The target is a putative ATP-dependent zinc protease domain-containing protein from Cerasicoccus.

Target sequence: MPAINKRNQHQPALIGWKETIDLPDWGIRNLVAKADTGAKSSAIDVRGIEMLPEGRVRFVIAADRKDKSLKQIIEADVVTESKVRSSNGILQQRVKVSTTLQIGRHKKKVTFSLVDRRSMICRAILGREALEGDFVVDSAQKYLHGKRRKPLLE

Starting minibinder sequence: MSVVERGVEELIRLLKERLPEEYYKQIDEIYRYLKKYKPKDFEDFRDATYEFAHFAADDAHDKGLDEDELEKEIIEAVEEVIRSQ

The two are predicted to dock like this:
């Protein structure tokens, strides 16, 4: 028996709850991402977020946090920019950018919130916006589309 | 012992204080990695620890342990070590 009718009209790719992803537009390979159906938005761990003129942003991603030779300086168009007030009344800027997400052979344009280091050992969270229509998550599997590379020493 | 080297020792002490013995193999792997890598400063210490931590967390999950608990404790301990310096 086929799956329910909505799935039969669109055939999403199966992914595990953790996958190795690539960001080919930025030359970034082998980041670990978690699928999080409890989150609407996706997020990516970056450094050095700097707003530029004409609706642009600069930031840094390294494919391996400890390997500075894999560091990529990225300039991208701001998709959305908003300010969120914390409980202390401090405005925190939230910046979103779009790029191509690749998981195995599957590519999709995805919007990421830029996040600086506080909450993530994995490098990215894929929320419902990234998953809906294109990916189905198997909560019992990891790395269906590749294995995480081990970190290089030195 | 350098300040960063003391930070590595303190990280391991905190993790073993806060996590049950079932996690000690993963904690010891993190320790062995950091001793061999020899972080240069606390930014390097954070990056190296986090980079290896997700391998340790994957291994913990494969052994039936709580990957999220391990990751949370690593983040908290690393940031505490850095803050105390």
């Amino acid at each position: 028996m086929p799956a329910i009718n909505k799935r039969n009209q669109h055939q999403p790719a199966l992914i595990g709850w953790k996958e190795t992803i690539d960001l080919p537009d930025w030359g970034i390979r082998n980041l670990v991402a978690k699928a999080d159906t409890g989150a609407k938005s996706s997020a990516i761990d970056v450094r050095g977020i700097e707003m530029l003129p004409e609706g642009r942003v600069r930031f840094v991603i390294a494919a391996d946090r400890k390997d500075k030779s894999l560091k990529q300086i990225i300039e991208a168009d701001v998709v959305t920019e908003s300010k969120v007030r914390s409980s202390n009344g401090i405005l925190q800027q939230r910046v979103k950018v779009s790029t191509t997400l690749q998981i195995g052979r599957h590519k999709k344009k995805v919007t990421f919130s830029l996040v600086d280091r506080r909450s993530m050992i994995c490098r990215a969270i894929l929320g419902r916006e990234a998953l809906e229509g294109d990916f189905v998550v198997d909560s019992a599997q990891k790395y269906l589309h590749g294995k995480r590379r081990k970190p290089l020493l030195e | 012992m350098s300040v960063v080297e003391r930070g590595v020792e303190e990280l391991i002490r905190l993790l073993k204080e806060r996590l049950p013995e079932e996690y000690y193999k993963q904690i010891d792997e993190i320790y062995r990695y950091l001793k061999k890598y020899k972080p240069k400063d606390f930014e390097d210490f954070r990056d190296a620890t986090y980079e290896f931590a997700h391998f340790a967390a994957d291994d913990a999950h494969d052994k039936g342990l709580d990957e999220d608990e391990l990751e949370k404790e690593i983040i908290e301990a690393v940031e505490e070590v850095i803050r105390s310096q």

All structures and binding effects described here are computational predictions, not laboratory measurements.

## Design 1: positions 37, 50 and 58

The predicted effect of Y to F at position 37, Y to T at position 50 and D to E at position 58 is a large reduction in binding relative to the parent sequence, the best design so far and initially the starting one. No reliable pose emerges, so the cause is unclear. All three original residues contact the target, notably D58, which forms salt bridges with target K18 and K142. The mutations are discarded.

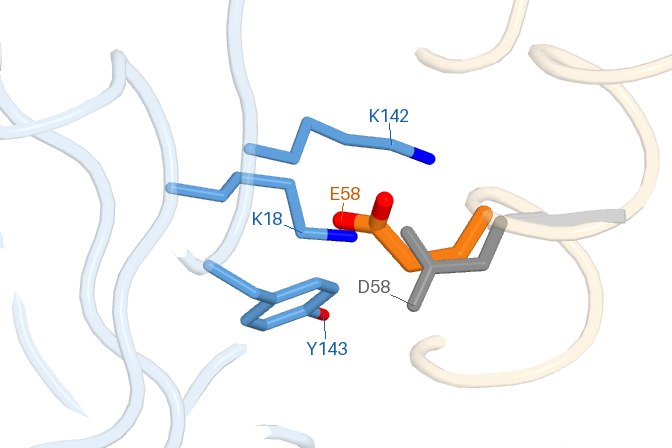
D to E at position 58, overlaid on the parent pose near target K18, K142 and Y143, with the old side chain gray, the new orange and target residues blue. Here and below, any dashes link polar atoms that lie close in one sampled model; the text goes by what most predictions agree on, which may be fewer bonds.

## Design 2: positions 50 and 54

The binder with Y to F at position 50 and H to E at position 54, both in helix 3, is predicted to outbind the parent sequence. F50 stays against target R65 and I121 and adds a backbone hydrogen bond to R65. Where H54 rests against target V32 and R148, E54 keeps V32 and forms salt bridges with target R65 and R148. An acid plausibly suits these basic surroundings, although the two contributions cannot be separated. Both mutations are carried forward.

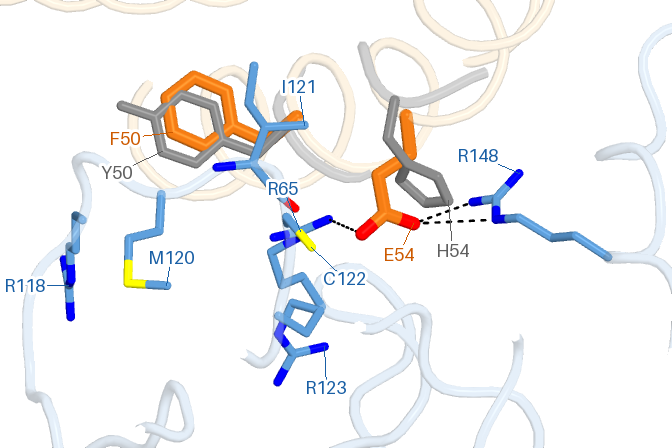
Y to F at position 50 and H to E at position 54, with target R65, I121 and R148.

## Design 3: position 51

For this binder, E to P at position 51 is predicted to hinder binding severely. E51 forms salt bridges with target R65 and R148 and a hydrogen bond to the R65 backbone, whereas P51 only grazes R65. Proline lacks both the charge and the amide hydrogen that a helix needs, so it may also distort helix 3. The parent sequence stands.

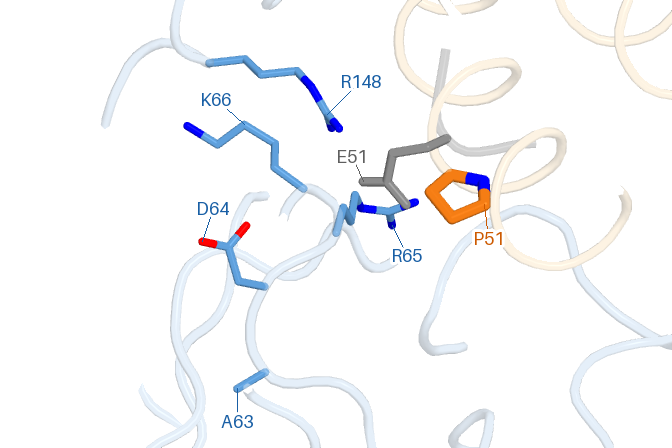
E to P at position 51, with target D64, R65, K66 and R148.

## Design 4: position 52

The effect of F to Y at position 52 on predicted binding is roughly neutral. F52, in helix 3, lies against target P151 and L153. Y52 keeps only P151, which binder Y33 now also reaches. The hydroxyl appears tolerated but finds no hydrogen bond to the target, and F52 is retained.

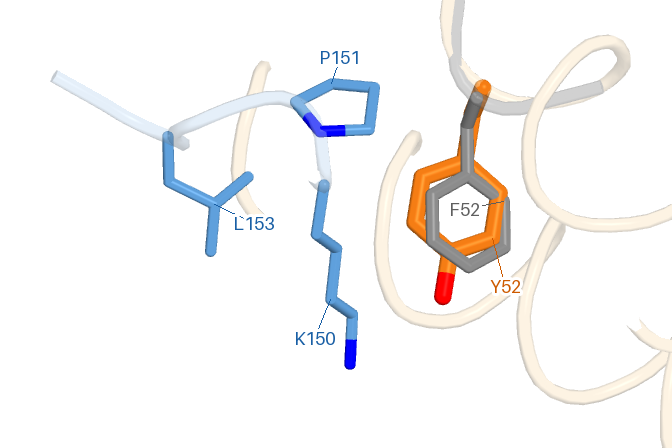
F to Y at position 52, with target K150, P151 and L153.

## Design 5: position 51

The binder with E to K at position 51 is expected to underperform the parent sequence. E51 sits close to the like-charged target D64, and K51 turns that proximity into a salt bridge. However, it gives up the bridges to target R65 and R148 and the hydrogen bond to the R65 backbone. Complementing the arginines seems to matter more than satisfying the nearby acid, so E51 stays.

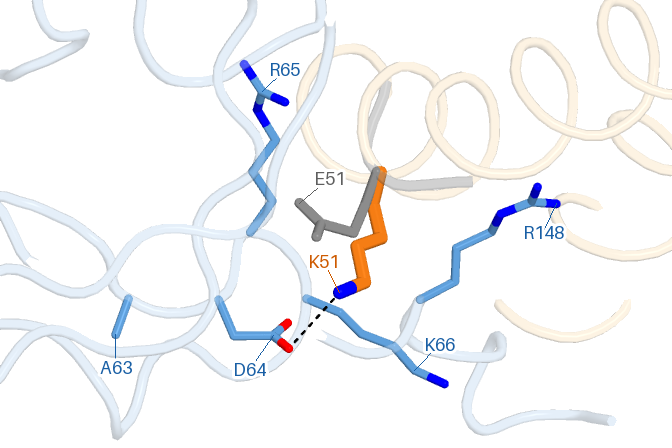
E to K at position 51, with target D64, R65 and R148.

## Design 6: positions 24, 47 and 71

Together, Y to F at position 24, D to E at position 47 and E to D at position 71 are predicted to hinder binding. Position 24 makes no persistent target contact in either form. The longer E47 gains salt bridges with target R47 and R65 but leaves K66, while the shorter D71, in helix 4, loses its bridge to target K34. These mixed changes do not identify a cause, and none is kept.

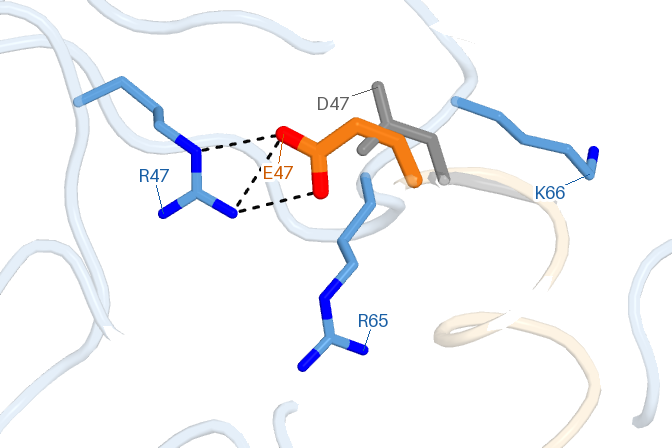
D to E at position 47, with target R47, R65 and K66.

## Design 7: positions 50, 54 and 67

The computed effect of F to M at position 50, E to D at position 54 and E to W at position 67 is a reduction in binding. M50 still meets target R65 and I121 but lacks the backbone hydrogen bond. D54 exchanges target R65 for K18 as a salt-bridge partner and leaves V32. W67 lies against target W17 and K34 without the bridge that E67 makes to K18. Any of these losses could contribute, and the parent sequence is unchanged.

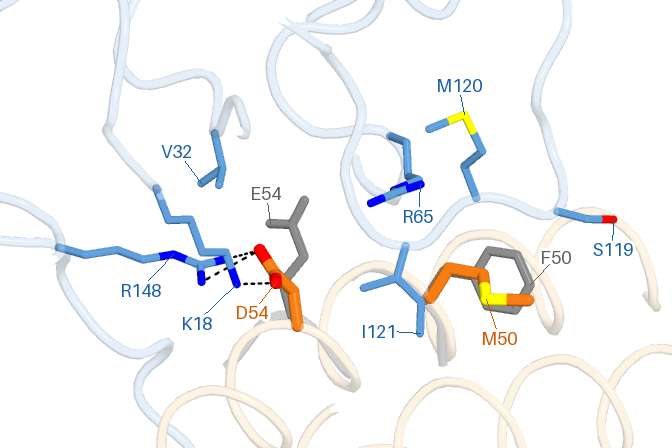
F to M at position 50 and E to D at position 54, with target K18, V32, R65 and I121.

## Design 8: position 57

The binder with A to L at position 57 is predicted to outbind the parent sequence. A57, in helix 3, makes no lasting target contact, whereas leucine reaches target I121, probably extending the hydrophobic contact around this loop residue. The interface also adjusts elsewhere. In helix 2, binder E29 gains a salt bridge with target K150 and binder K36 a hydrogen bond to the target L152 backbone, while binder E54 lets go of target R65 and I121. L57 is carried forward.

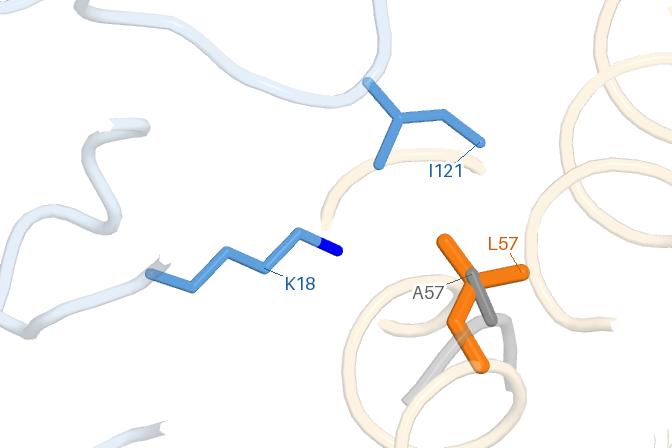
A to L at position 57, with target K18 and I121.

## Design 9: position 54

For this binder, E to Y at position 54 is expected to hinder binding. In the current parent sequence, E54 forms a salt bridge with target K18 and a hydrogen bond with target Y143. Y54 loses both, although it touches target I121, C122 and R148 and hydrogen-bonds to R65 and the I121 backbone. The helix 2 contacts gained with L57 also disappear. A bulky neutral ring seems a poor substitute for the carboxylate, and E54 is retained.

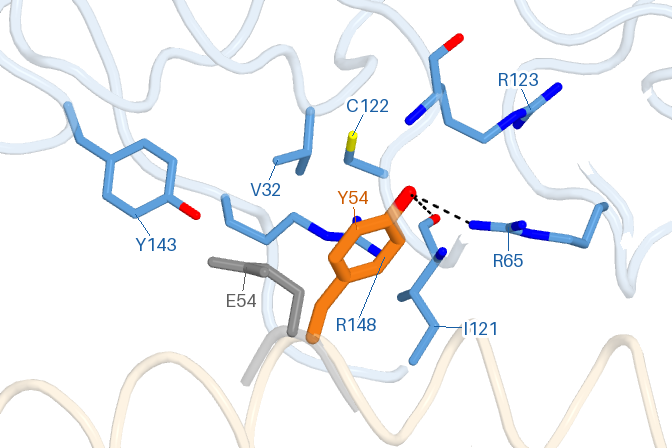
E to Y at position 54, with target V32, R65, I121, Y143 and R148.

## Design 10: positions 37 and 79

The effect of Y to D at position 37 and E to D at position 79, judged against the parent sequence, is a reduction in predicted binding. D37, in helix 2, gains a salt bridge with target R65 but has no ring to lay against target K66, from which binder D47 and A48 also withdraw. D79 loses the hydrogen bond of E79 to target S119. New charge pairs apparently fail to offset these losses, and both mutations are dropped.

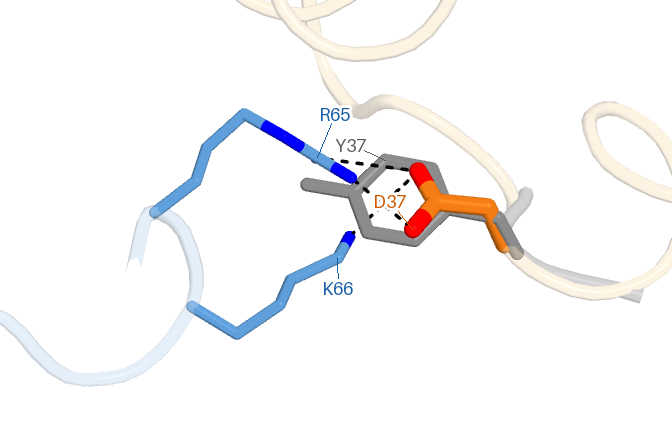
Y to D at position 37, with target R65 and K66.

## Design 11: positions 46, 52 and 53

The binder with R to S at position 46, F to Y at position 52 and A to E at position 53 is predicted to underperform the parent sequence by a wide margin. The model cannot place it reliably. Y52 alone is neutral in an earlier parent, and S46 removes a like charge near target R118. Suspicion therefore falls on E53, which puts a charge where alanine meets the hydrophobic target I121, but this is not tested alone. The design is set aside.

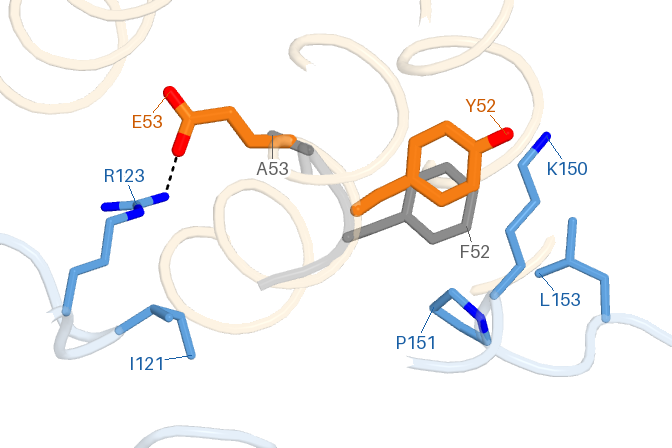
F to Y at position 52 and A to E at position 53, with target I121, P151 and L153.

## Design 12: positions 54 and 79

In combination, E to K at position 54 and E to M at position 79 are predicted to hinder binding severely. The binder adopts a different pose, with K54 paired to target D45 in place of the links from E54 to target K18 and Y143. M79 loses the hydrogen bond to target S119. Charge reversal beside K18 may drive the rearrangement, though it is not isolated. Neither mutation is kept.

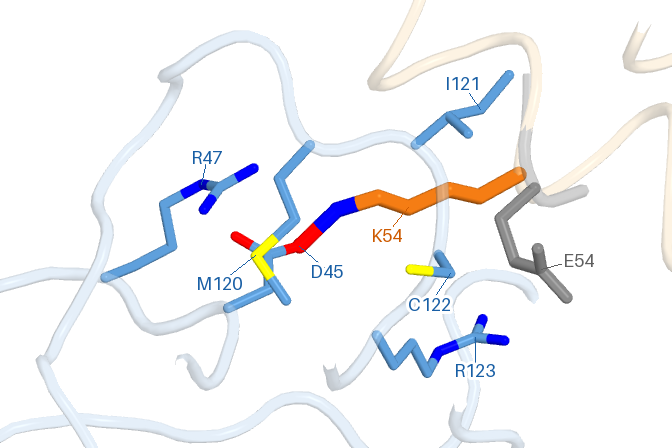
E to K at position 54, with the old binder overlaid on the new pose near target D45, R47 and I121.

## Design 13: positions 55 and 71

The modelled effect of F to W at position 55 and E to W at position 71 is a large reduction in binding. F55 runs along target R148 through P151, but W55 retains only K150 and P151. W71 trades the salt bridge with target K34 for contact with target S119 and I121. The pose shifts, suggesting that one or both large rings fit poorly. The parent sequence stands.

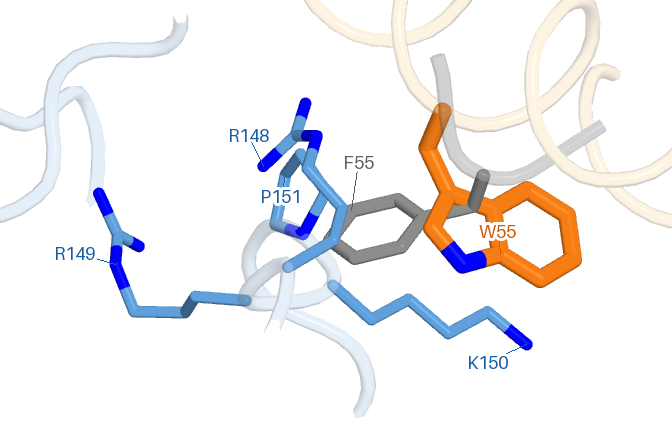
F to W at position 55, with target R148, R149, K150 and P151.

## Design 14: positions 33, 54 and 58

The binder with Y to N at position 33, E to W at position 54 and D to W at position 58 is expected to fall far short of the parent sequence. No dependable pose is available to explain this. The mutations remove a ring that touches target K66, P151 and L153, along with the acids paired to target K18, K142 and K147, any of which might matter. All are rejected.

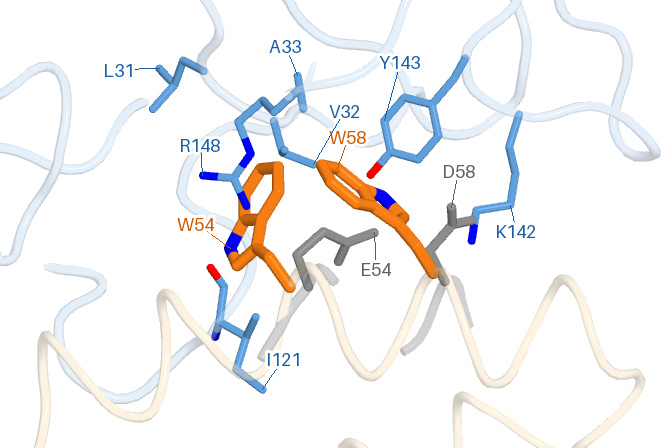
E to W at position 54 and D to W at position 58, overlaid on the parent pose near target V32, K142 and Y143.

## Design 15: positions 21, 47 and 71

For this binder, E to K at position 21, D to E at position 47 and E to D at position 71 are predicted to help binding. Position 21 has no stable target contact before or after. E47 exchanges a salt bridge with target K68 for bridges with target R47 and R65, while staying against K66. D71 loses its bridge to target K34. The same two acid mutations fare worse in design 6, which has F24 and lacks K21 and L57, so context appears to matter and no single mutation earns the credit. All three are carried forward.

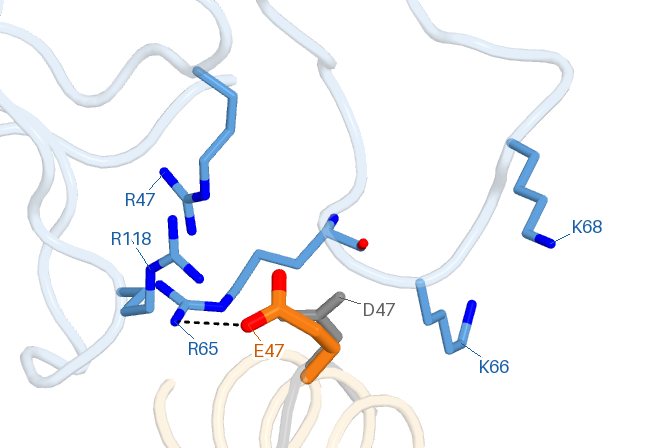
D to E at position 47, with target R47, R65, K66 and K68.

## Design 16: positions 29, 32 and 54

The predicted effect of E to W at position 29, R to F at position 32 and E to Y at position 54 is a large reduction in binding. W29 loses the salt bridge to target K150, and neither new ring in helix 2 holds a target contact. Y54 again gains target I121 while forfeiting the bridge to K18. Replacing acids that face lysines is a likely cost, and the parent sequence is retained.

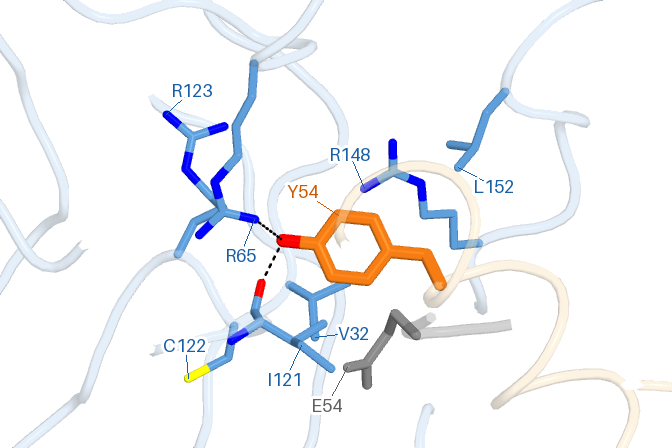
E to Y at position 54, with target V32, R65, I121 and R148.

## Design 17: positions 59 and 71

The binder with D to A at position 59 and D to E at position 71 is predicted to underperform the parent sequence greatly. A59 cannot maintain the salt bridge with target K150, and binder E29 loses its bridge to the same lysine. E71 touches target I121 without recovering the bridge to K34. Because earlier parents accommodate E71, the loss of D59 is the likelier cause, though it is not isolated. Neither mutation is adopted.

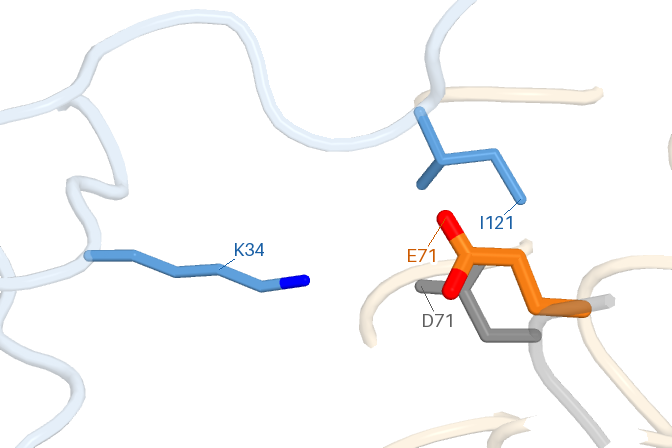
D to E at position 71, with target K34 and I121.

## The final design and the target's preferences

Design 15 is the best overall, with a confidently modelled interface and far better predicted binding than the start. It carries the new residues K21, E47, F50, E54, L57 and D71.

Final sequence: MSVVERGVEELIRLLKERLPKEYYKQIDEIYRYLKKYKPKDFEDFREATFEFAEFALDDAHDKGLDEDELDKEIIEAVEEVIRSQ

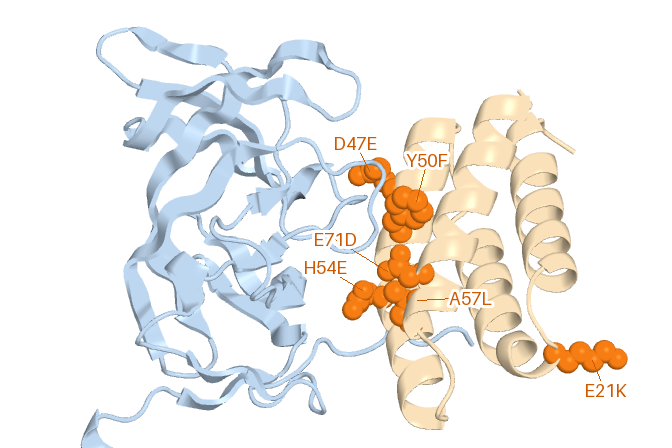
The final complex, with the target pale blue, the binder pale orange and side chains that differ from the start as orange spheres.

The predictions favor a helix 3 that presents acids to this basic, loop-rich surface. Binder E51 pairs with target R148 and E54 with target K18, and single mutations support glutamate at both positions. With less direct evidence, the models also favor binder E47 facing target R47 and R65, D58 facing K142 and K147, E29 and D59 facing K150, and E67 facing K18 and K142.

Among these charges, the predictions favor well-fitted nonpolar contact. Binder F50, A53, L57, I74 and I75 surround target I121, and leucine at position 57 is the only improvement traced to a single mutation. Binder F52 and F55 cover the target loop around P151, with tyrosine tolerated at position 52, while binder Y33 and Y37 rest against target K66.

The predictions disfavor proline or lysine at position 51 and tyrosine at position 54. Combined mutations also caution against a charge at position 53, removal of the acids facing target K150, and tryptophan at the interface positions tried. An added salt bridge alone does not ensure better predicted binding when it displaces existing contacts.